The binder covers a helical surface of a sigma-70 family RNA polymerase sigma factor from Lachnospiraceae, where a nonpolar strip is bordered by mostly acidic side chains. All structures and binding effects described here are predicted by computation, not measured.

Target sequence: METRIKKAIRGDADAFAELVMQYKTDMYKVARGILNNQEDVADAISNTILKCYENIGKLEQPKYFKTWMTRILINECNQIIRRYGNQSLLEVFPEIPWQDASMETVEFEELMQALDEKYRVVLVLYYAQGYKIAEIADLLDIPEGTVKTRLARGREMAAKEYGADTKKSEVLPLRKEAM

The first working design is a 69-residue minibinder with two helices: MSEEERDPYLTSGIKLILQGFSIKVERIEKIIRELGGDDDDDDEEAEAVIDAIRDEARKVLRKLVKAIL

Predicted complex (target, then binder):
Amino acid sequence: METRIKKAIRGDADAFAELVMQYKTDMYKVARGILNNQEDVADAISNTILKCYENIGKLEQPKYFKTWMTRILINECNQIIRRYGNQSLLEVFPEIPWQDASMETVEFEELMQALDEKYRVVLVLYYAQGYKIAEIADLLDIPEGTVKTRLARGREMAAKEYGADTKKSEVLPLRKEAM
Amino acid sequence: MSEEERDPYLTSGIKLILQGFSIKVERIEKIIRELGGDDDDDDEEAEAVIDAIRDEARKVLRKLVKAIL
Repeated sequence: METRIKKAIRGDADAFAELVMQYKTDMYKVARGILNNQEDVADAISNTILKCYENIGKLEQPKYFKTWMTRILINECNQIIRRYGNQSLLEVFPEIPWQDASMETVEFEELMQALDEKYRVVLVLYYAQGYKIAEIADLLDIPEGTVKTRLARGREMAAKEYGADTKKSEVLPLRKEAM
Repeated sequence: MSEEERDPYLTSGIKLILQGFSIKVERIEKIIRELGGDDDDDDEEAEAVIDAIRDEARKVLRKLVKAIL
């Protein structure tokens, strides 16, 4: 893993292509949790691959590769959302049908599609990708308090969409935080 | 045929696209350097050509990404 990342940093295109294949599912989950059609997901991922390739030589430590790549991917997703800036984001994305082979993925994605983008991205990073609140704050360039508030609101809105008698902790439980 | 049997071909495709991109960009940068281009207009023209090369690479990568997903 880290050896492959070190080779890619030094310009090894085979190593970099192997990293792309290794992280393809992680990239898909993040992009699909933010964007709601396959064409935009493919755009975001392809843009991310090229940008990572151009800039991986600047990555200071191999251990930060996944977070570094994820930040680039989120930026690409946000740029795609901005292309819809003359339209309501909800108007562009509401009820856009898409298909996924995984039943668990379908339930999660349906839940995420009911939420505004700013809550959706935080929930995807926290629950689908397992990032800590501090890491999410860094990835999105927002305060930790804002992350916590958006998680609380997102969980509340997700519980509302799932069912009136379902508590948000039962739908999207909080993970244990460091002291 | 399983996805793992197709992975080496997809990996090779990604590599070839990215290497082709690098070769084209390096060629443009070398030409600008040999012309002594410290002129802002030369930098803007070079970046526009490189952006076009990026756009082409993105289009081809997008097709491969759709095959991967």

Its first helix lies across target A13 to K24 and reaches Y53. Its second follows target E39 to E54 and ends beside M21, K24 and Y28. Replacements always refer to binder positions.

## Variant 1: positions 57 and 65

Replacing A with F at position 57 and V with Y at position 65 is predicted to diminish binding greatly. In the working design, A57 touches target L50, and V65 sits against target A42, I45 and S46. The variant cannot be placed reliably on the target. The rings may be too bulky for these sites, though neither can be blamed individually.

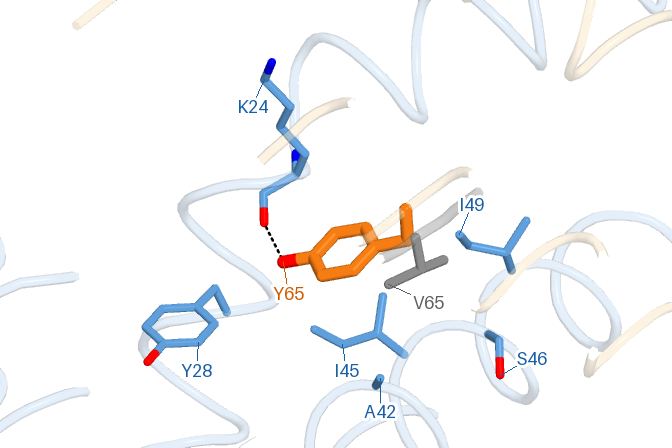
V to Y at position 65 near target A42, I45 and S46, with the old side chain gray, the new one orange and target residues blue. In every panel, a dashed line is a polar contact in that particular model; only those that persist from model to model count as bonds in the text.

## Variant 2: positions 21 and 68

Together, F to Y at position 21 and I to M at position 68 are predicted to be neutral. Binder Y21 gains a hydrogen bond to target E54 but loses contact with Y53, while binder M68 adds target V20. Binder R54 also loses its packing against target E54. Gains and losses may cancel, and the pair is not kept.

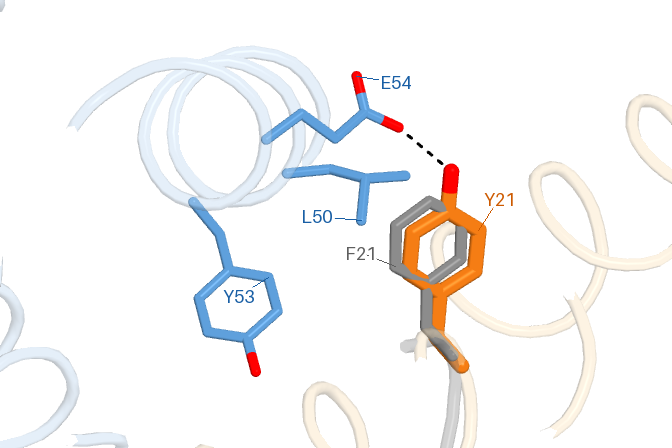
F to Y at position 21 beside target L50, Y53 and E54.

## Variant 3: positions 18 and 58

With L to N at position 18 and R to Y at position 58, the variant scores far below the working design. Binder L18 normally meets target F16 and Y53, and binder R58 rests on target L50. No dependable binding arrangement emerges. A polar amide plausibly suits the aromatic patch poorly, but the tyrosine may also contribute.

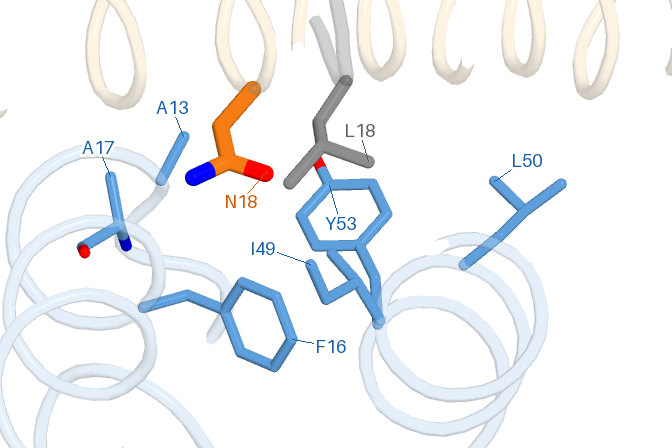
L to N at position 18, overlaid on the working design's pose near target F16 and Y53.

## Variant 4: positions 15 and 18

Combining K to R at position 15 with L to V at position 18 is expected to reduce affinity. Arginine preserves the salt bridge to target D14, and valine still touches target F16 and Y53. However, target Y53 loses its hydrogen bond with binder S22 and its contact with binder F21. The shorter, branched valine may reseat the helix, although its effect is not isolated.

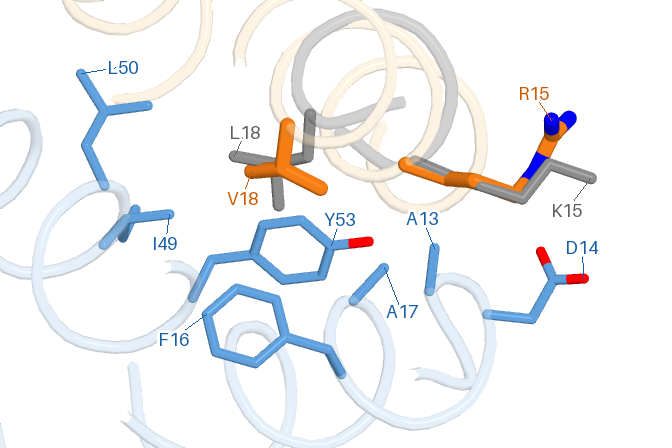
L to V at position 18 and K to R at position 15, with target D14, F16 and Y53.

## Variant 5: positions 18 and 58

The pairing of L to Q at position 18 and R to E at position 58 is predicted to be strongly deleterious. The modelled complex is too uncertain to give new contacts. Glutamine would bring polarity to target F16 and Y53, and glutamate would put negative charge by target L50 on an already acidic helix. Either could be responsible.

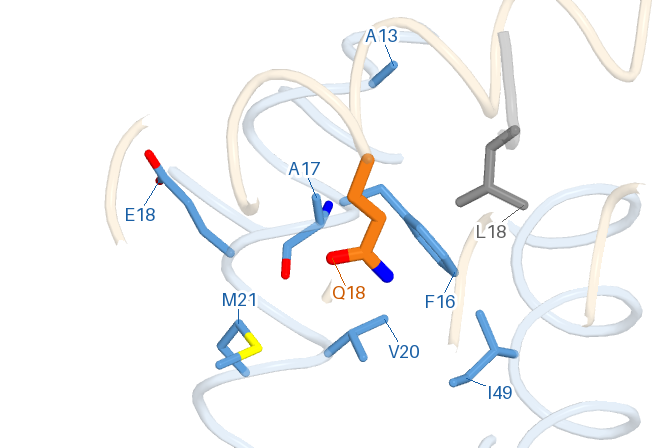
L to Q at position 18, superimposed on the working design's pose near target F16, A17 and I49.

## Variant 6: position 68

On its own, I to M at position 68 is predicted to boost binding, and it enters the working design. Methionine touches target M21 and K24 just as isoleucine does, while binder I14 loses target M21, so the contacts do not explain the gain. A flexible, unbranched chain may simply fit better. The result suggests that binder Y21 offsets this benefit in variant 2.

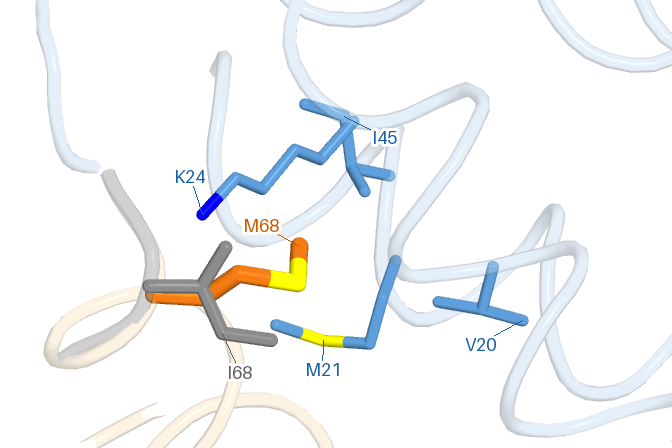
I to M at position 68 among target V20, M21, K24 and I45.

## Variant 7: positions 58 and 62

Changing R to V at position 58 and R to K at position 62 is expected to enhance affinity, and both replacements are carried forward. Where binder R58 touches only target L50, valine also meets S46 and N47. Binder K62 retains the salt bridge to target E39, gives up the one to D43 and gains a backbone hydrogen bond with S46. Binder L18 now reaches target I49 and L50 too. Smaller side chains may let the helices settle together, but the credit belongs to the pair.

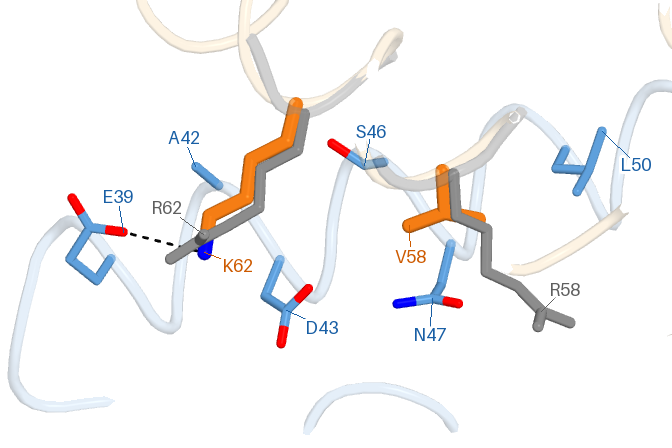
R to K at position 62 and R to V at position 58, facing target E39, D43, S46, N47 and L50.

## Variant 8: position 7

The replacement of D with E at position 7 is predicted to be neutral and is not adopted. Both acids touch target M21 and form a salt bridge with K24, so the extra length appears to add nothing.

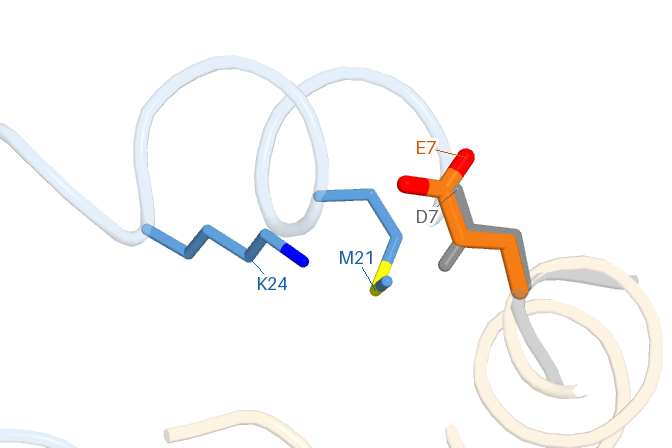
D to E at position 7 beside target M21 and K24.

## Variant 9: positions 15 and 60

A variant with K to A at position 15 and V to K at position 60 scores level with the working design, which stays unchanged. Alanine keeps contact with target A13 and D14 but cannot form the D14 salt bridge. Position 60 has no lasting target contact with either residue.

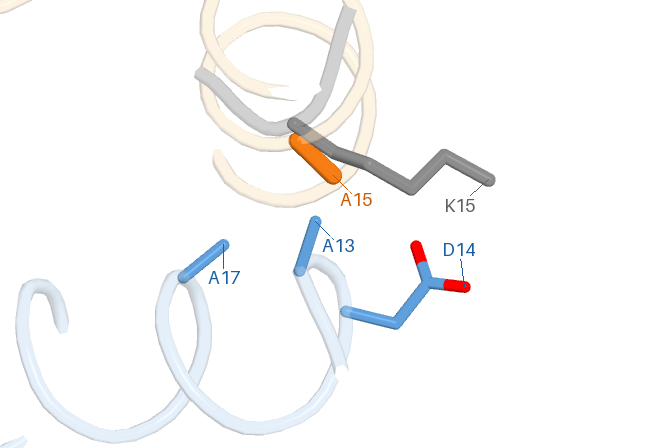
K to A at position 15 near target A13, D14 and A17.

## Variant 10: positions 7 and 15

Pairing D to E at position 7 with K to A at position 15 is expected to leave affinity about the same, and neither is kept. The salt bridge to target K24 survives, while the one to target D14 again disappears without evident cost.

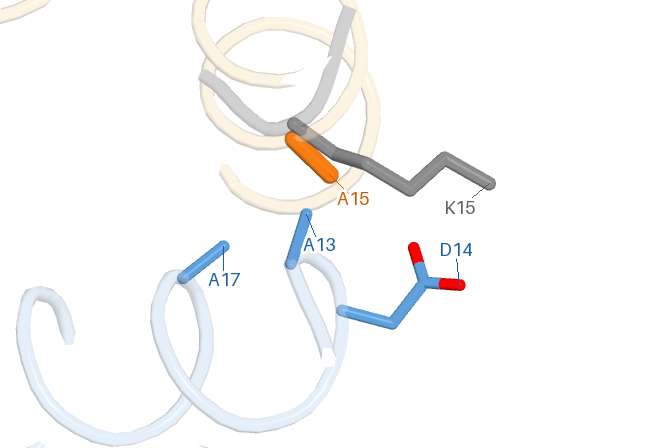
K to A at position 15, opposite target A13 and D14.

## Variant 11: position 54

Changing R to Q at position 54 is predicted to diminish binding. Arginine lies against target L50 and E54 and forms a salt bridge with the latter. Glutamine keeps the L50 contact but offers target E54 only a hydrogen bond, suggesting that positive charge, reach or both matter here.

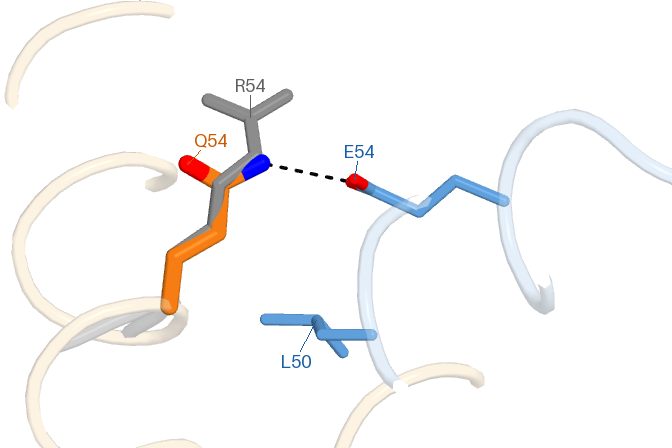
R to Q at position 54 beside target L50 and E54.

## Variant 12: position 15

Alone, K to A at position 15 is predicted to be neutral, so lysine stays. Alanine still touches target A13 and D14. With no second replacement to mask a loss, the D14 salt bridge looks dispensable, perhaps because water competes for charges at this edge.

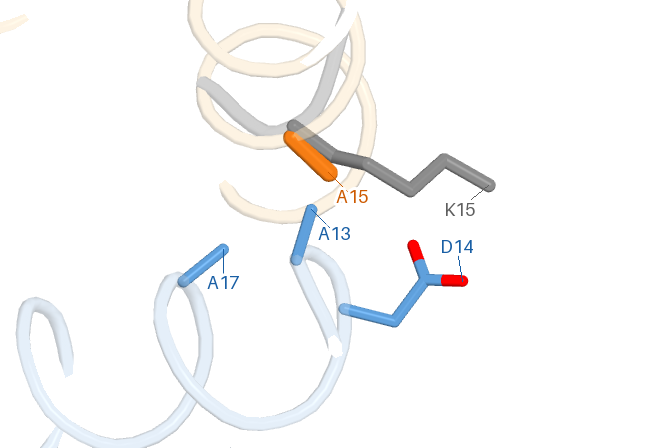
K to A at position 15, with target A13, D14 and A17 alongside.

## Variant 13: positions 58 and 61

Introducing V to S at position 58 and L to E at position 61 is expected to reduce affinity sharply. In the working design, V58 covers target S46, N47 and L50, and binder L61 meets target I49. The variant finds no convincing placement. Burying a carboxylate against I49 would probably be costly, and serine offers less nonpolar surface, but their effects cannot be separated.

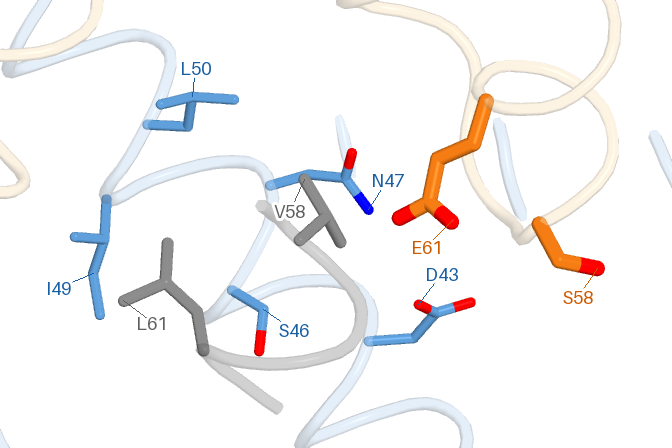
V to S at position 58 and L to E at position 61, overlaid on the working design's pose near target S46, I49 and L50.

## Variant 14: position 62

With K to I at position 62, the design scores far below the working design. Isoleucine retains contact with target A42 and D43 and the backbone hydrogen bond with S46, but loses both packing and the salt bridge at target E39. Binder V58 also parts from target S46. This acidic patch seems to need a long, positive side chain.

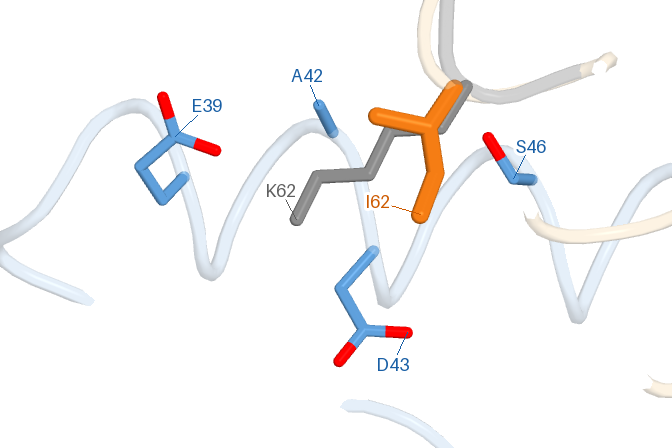
K to I at position 62 facing target E39, A42, D43 and S46.

## Variant 15: position 15

Replacing K with L at position 15 is predicted to leave binding essentially unchanged and is not carried forward. Leucine touches target A13 and D14 without the salt bridge, as alanine does, so added nonpolar bulk apparently earns nothing here.

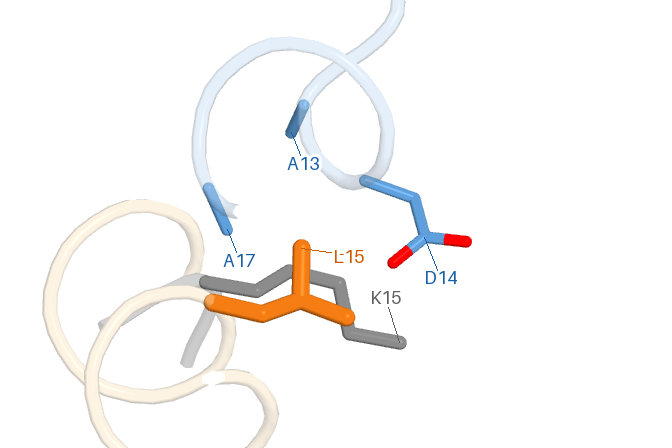
K to L at position 15 near target A13, D14 and A17.

## Variant 16: position 49

The V to A replacement at position 49 scores about the same as the working design, which keeps valine. Neither residue makes persistent contact with the target, which probably explains the tolerance.

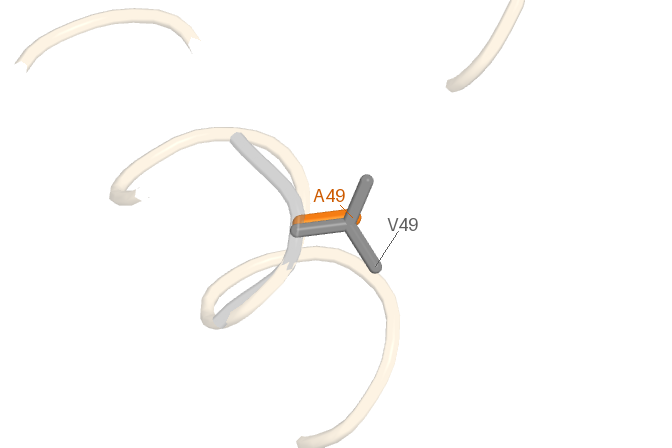
V to A at position 49, with no target residue near enough to show.

## Variant 17: position 68

Changing M to Q at position 68 is predicted to be strongly deleterious. Methionine in the working design nestles against target V20, M21 and K24, whereas glutamine only grazes K24. Neighbouring binder L69 also loses target K24. Since methionine and glutamine are similar in length, the loss probably reflects polarity.

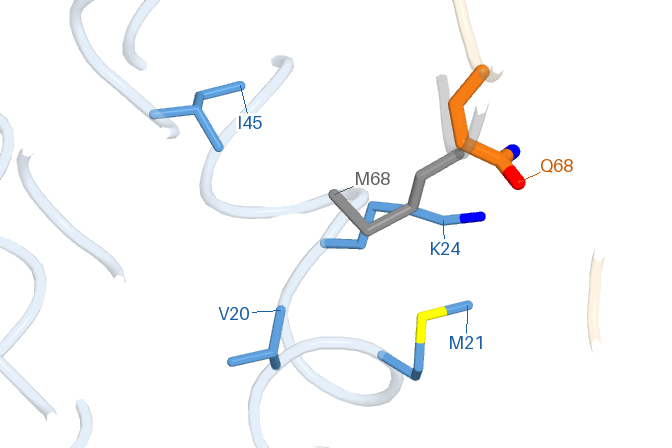
M to Q at position 68 among target V20, M21, K24 and I45.

## The final design and what the target favors

The best design is variant 7, which scores far above the start and carries R to V at position 58, R to K at position 62 and I to M at position 68.

Final sequence: MSEEERDPYLTSGIKLILQGFSIKVERIEKIIRELGGDDDDDDEEAEAVIDAIRDEAVKVLKKLVKAML

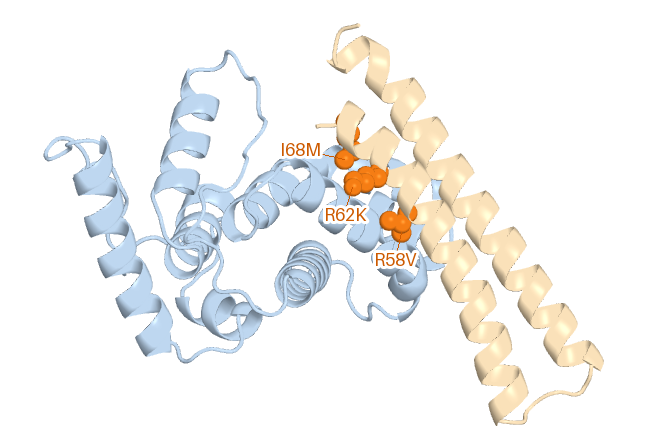
The final complex, with the target pale blue, the binder pale orange and side chains that differ from the start as orange spheres.

The predictions favor a nonpolar centre, with binder L18 against target F16 and Y53, binder V58 and L61 over target L50 and I49, and binder M68 beside target V20 and M21. Position 68 has the clearest evidence, with methionine preferred to isoleucine and strongly preferred to glutamine. The other three are tested only in pairs.

Around that centre, the predictions favor long, positive side chains at binder positions 54 and 62, facing target E54 and E39 respectively. Salt bridges are not all equally valuable, since position 15 accepts alanine or leucine as readily as lysine. Position 7 accepts either acid.

The replacements to avoid are those that remove the charge at binder 54 or 62, or put a polar residue at 68. The paired variants also argue, less directly, against polar or shorter residues at 18, an acid at 58 or 61, and aromatic rings at 57 and 65 together.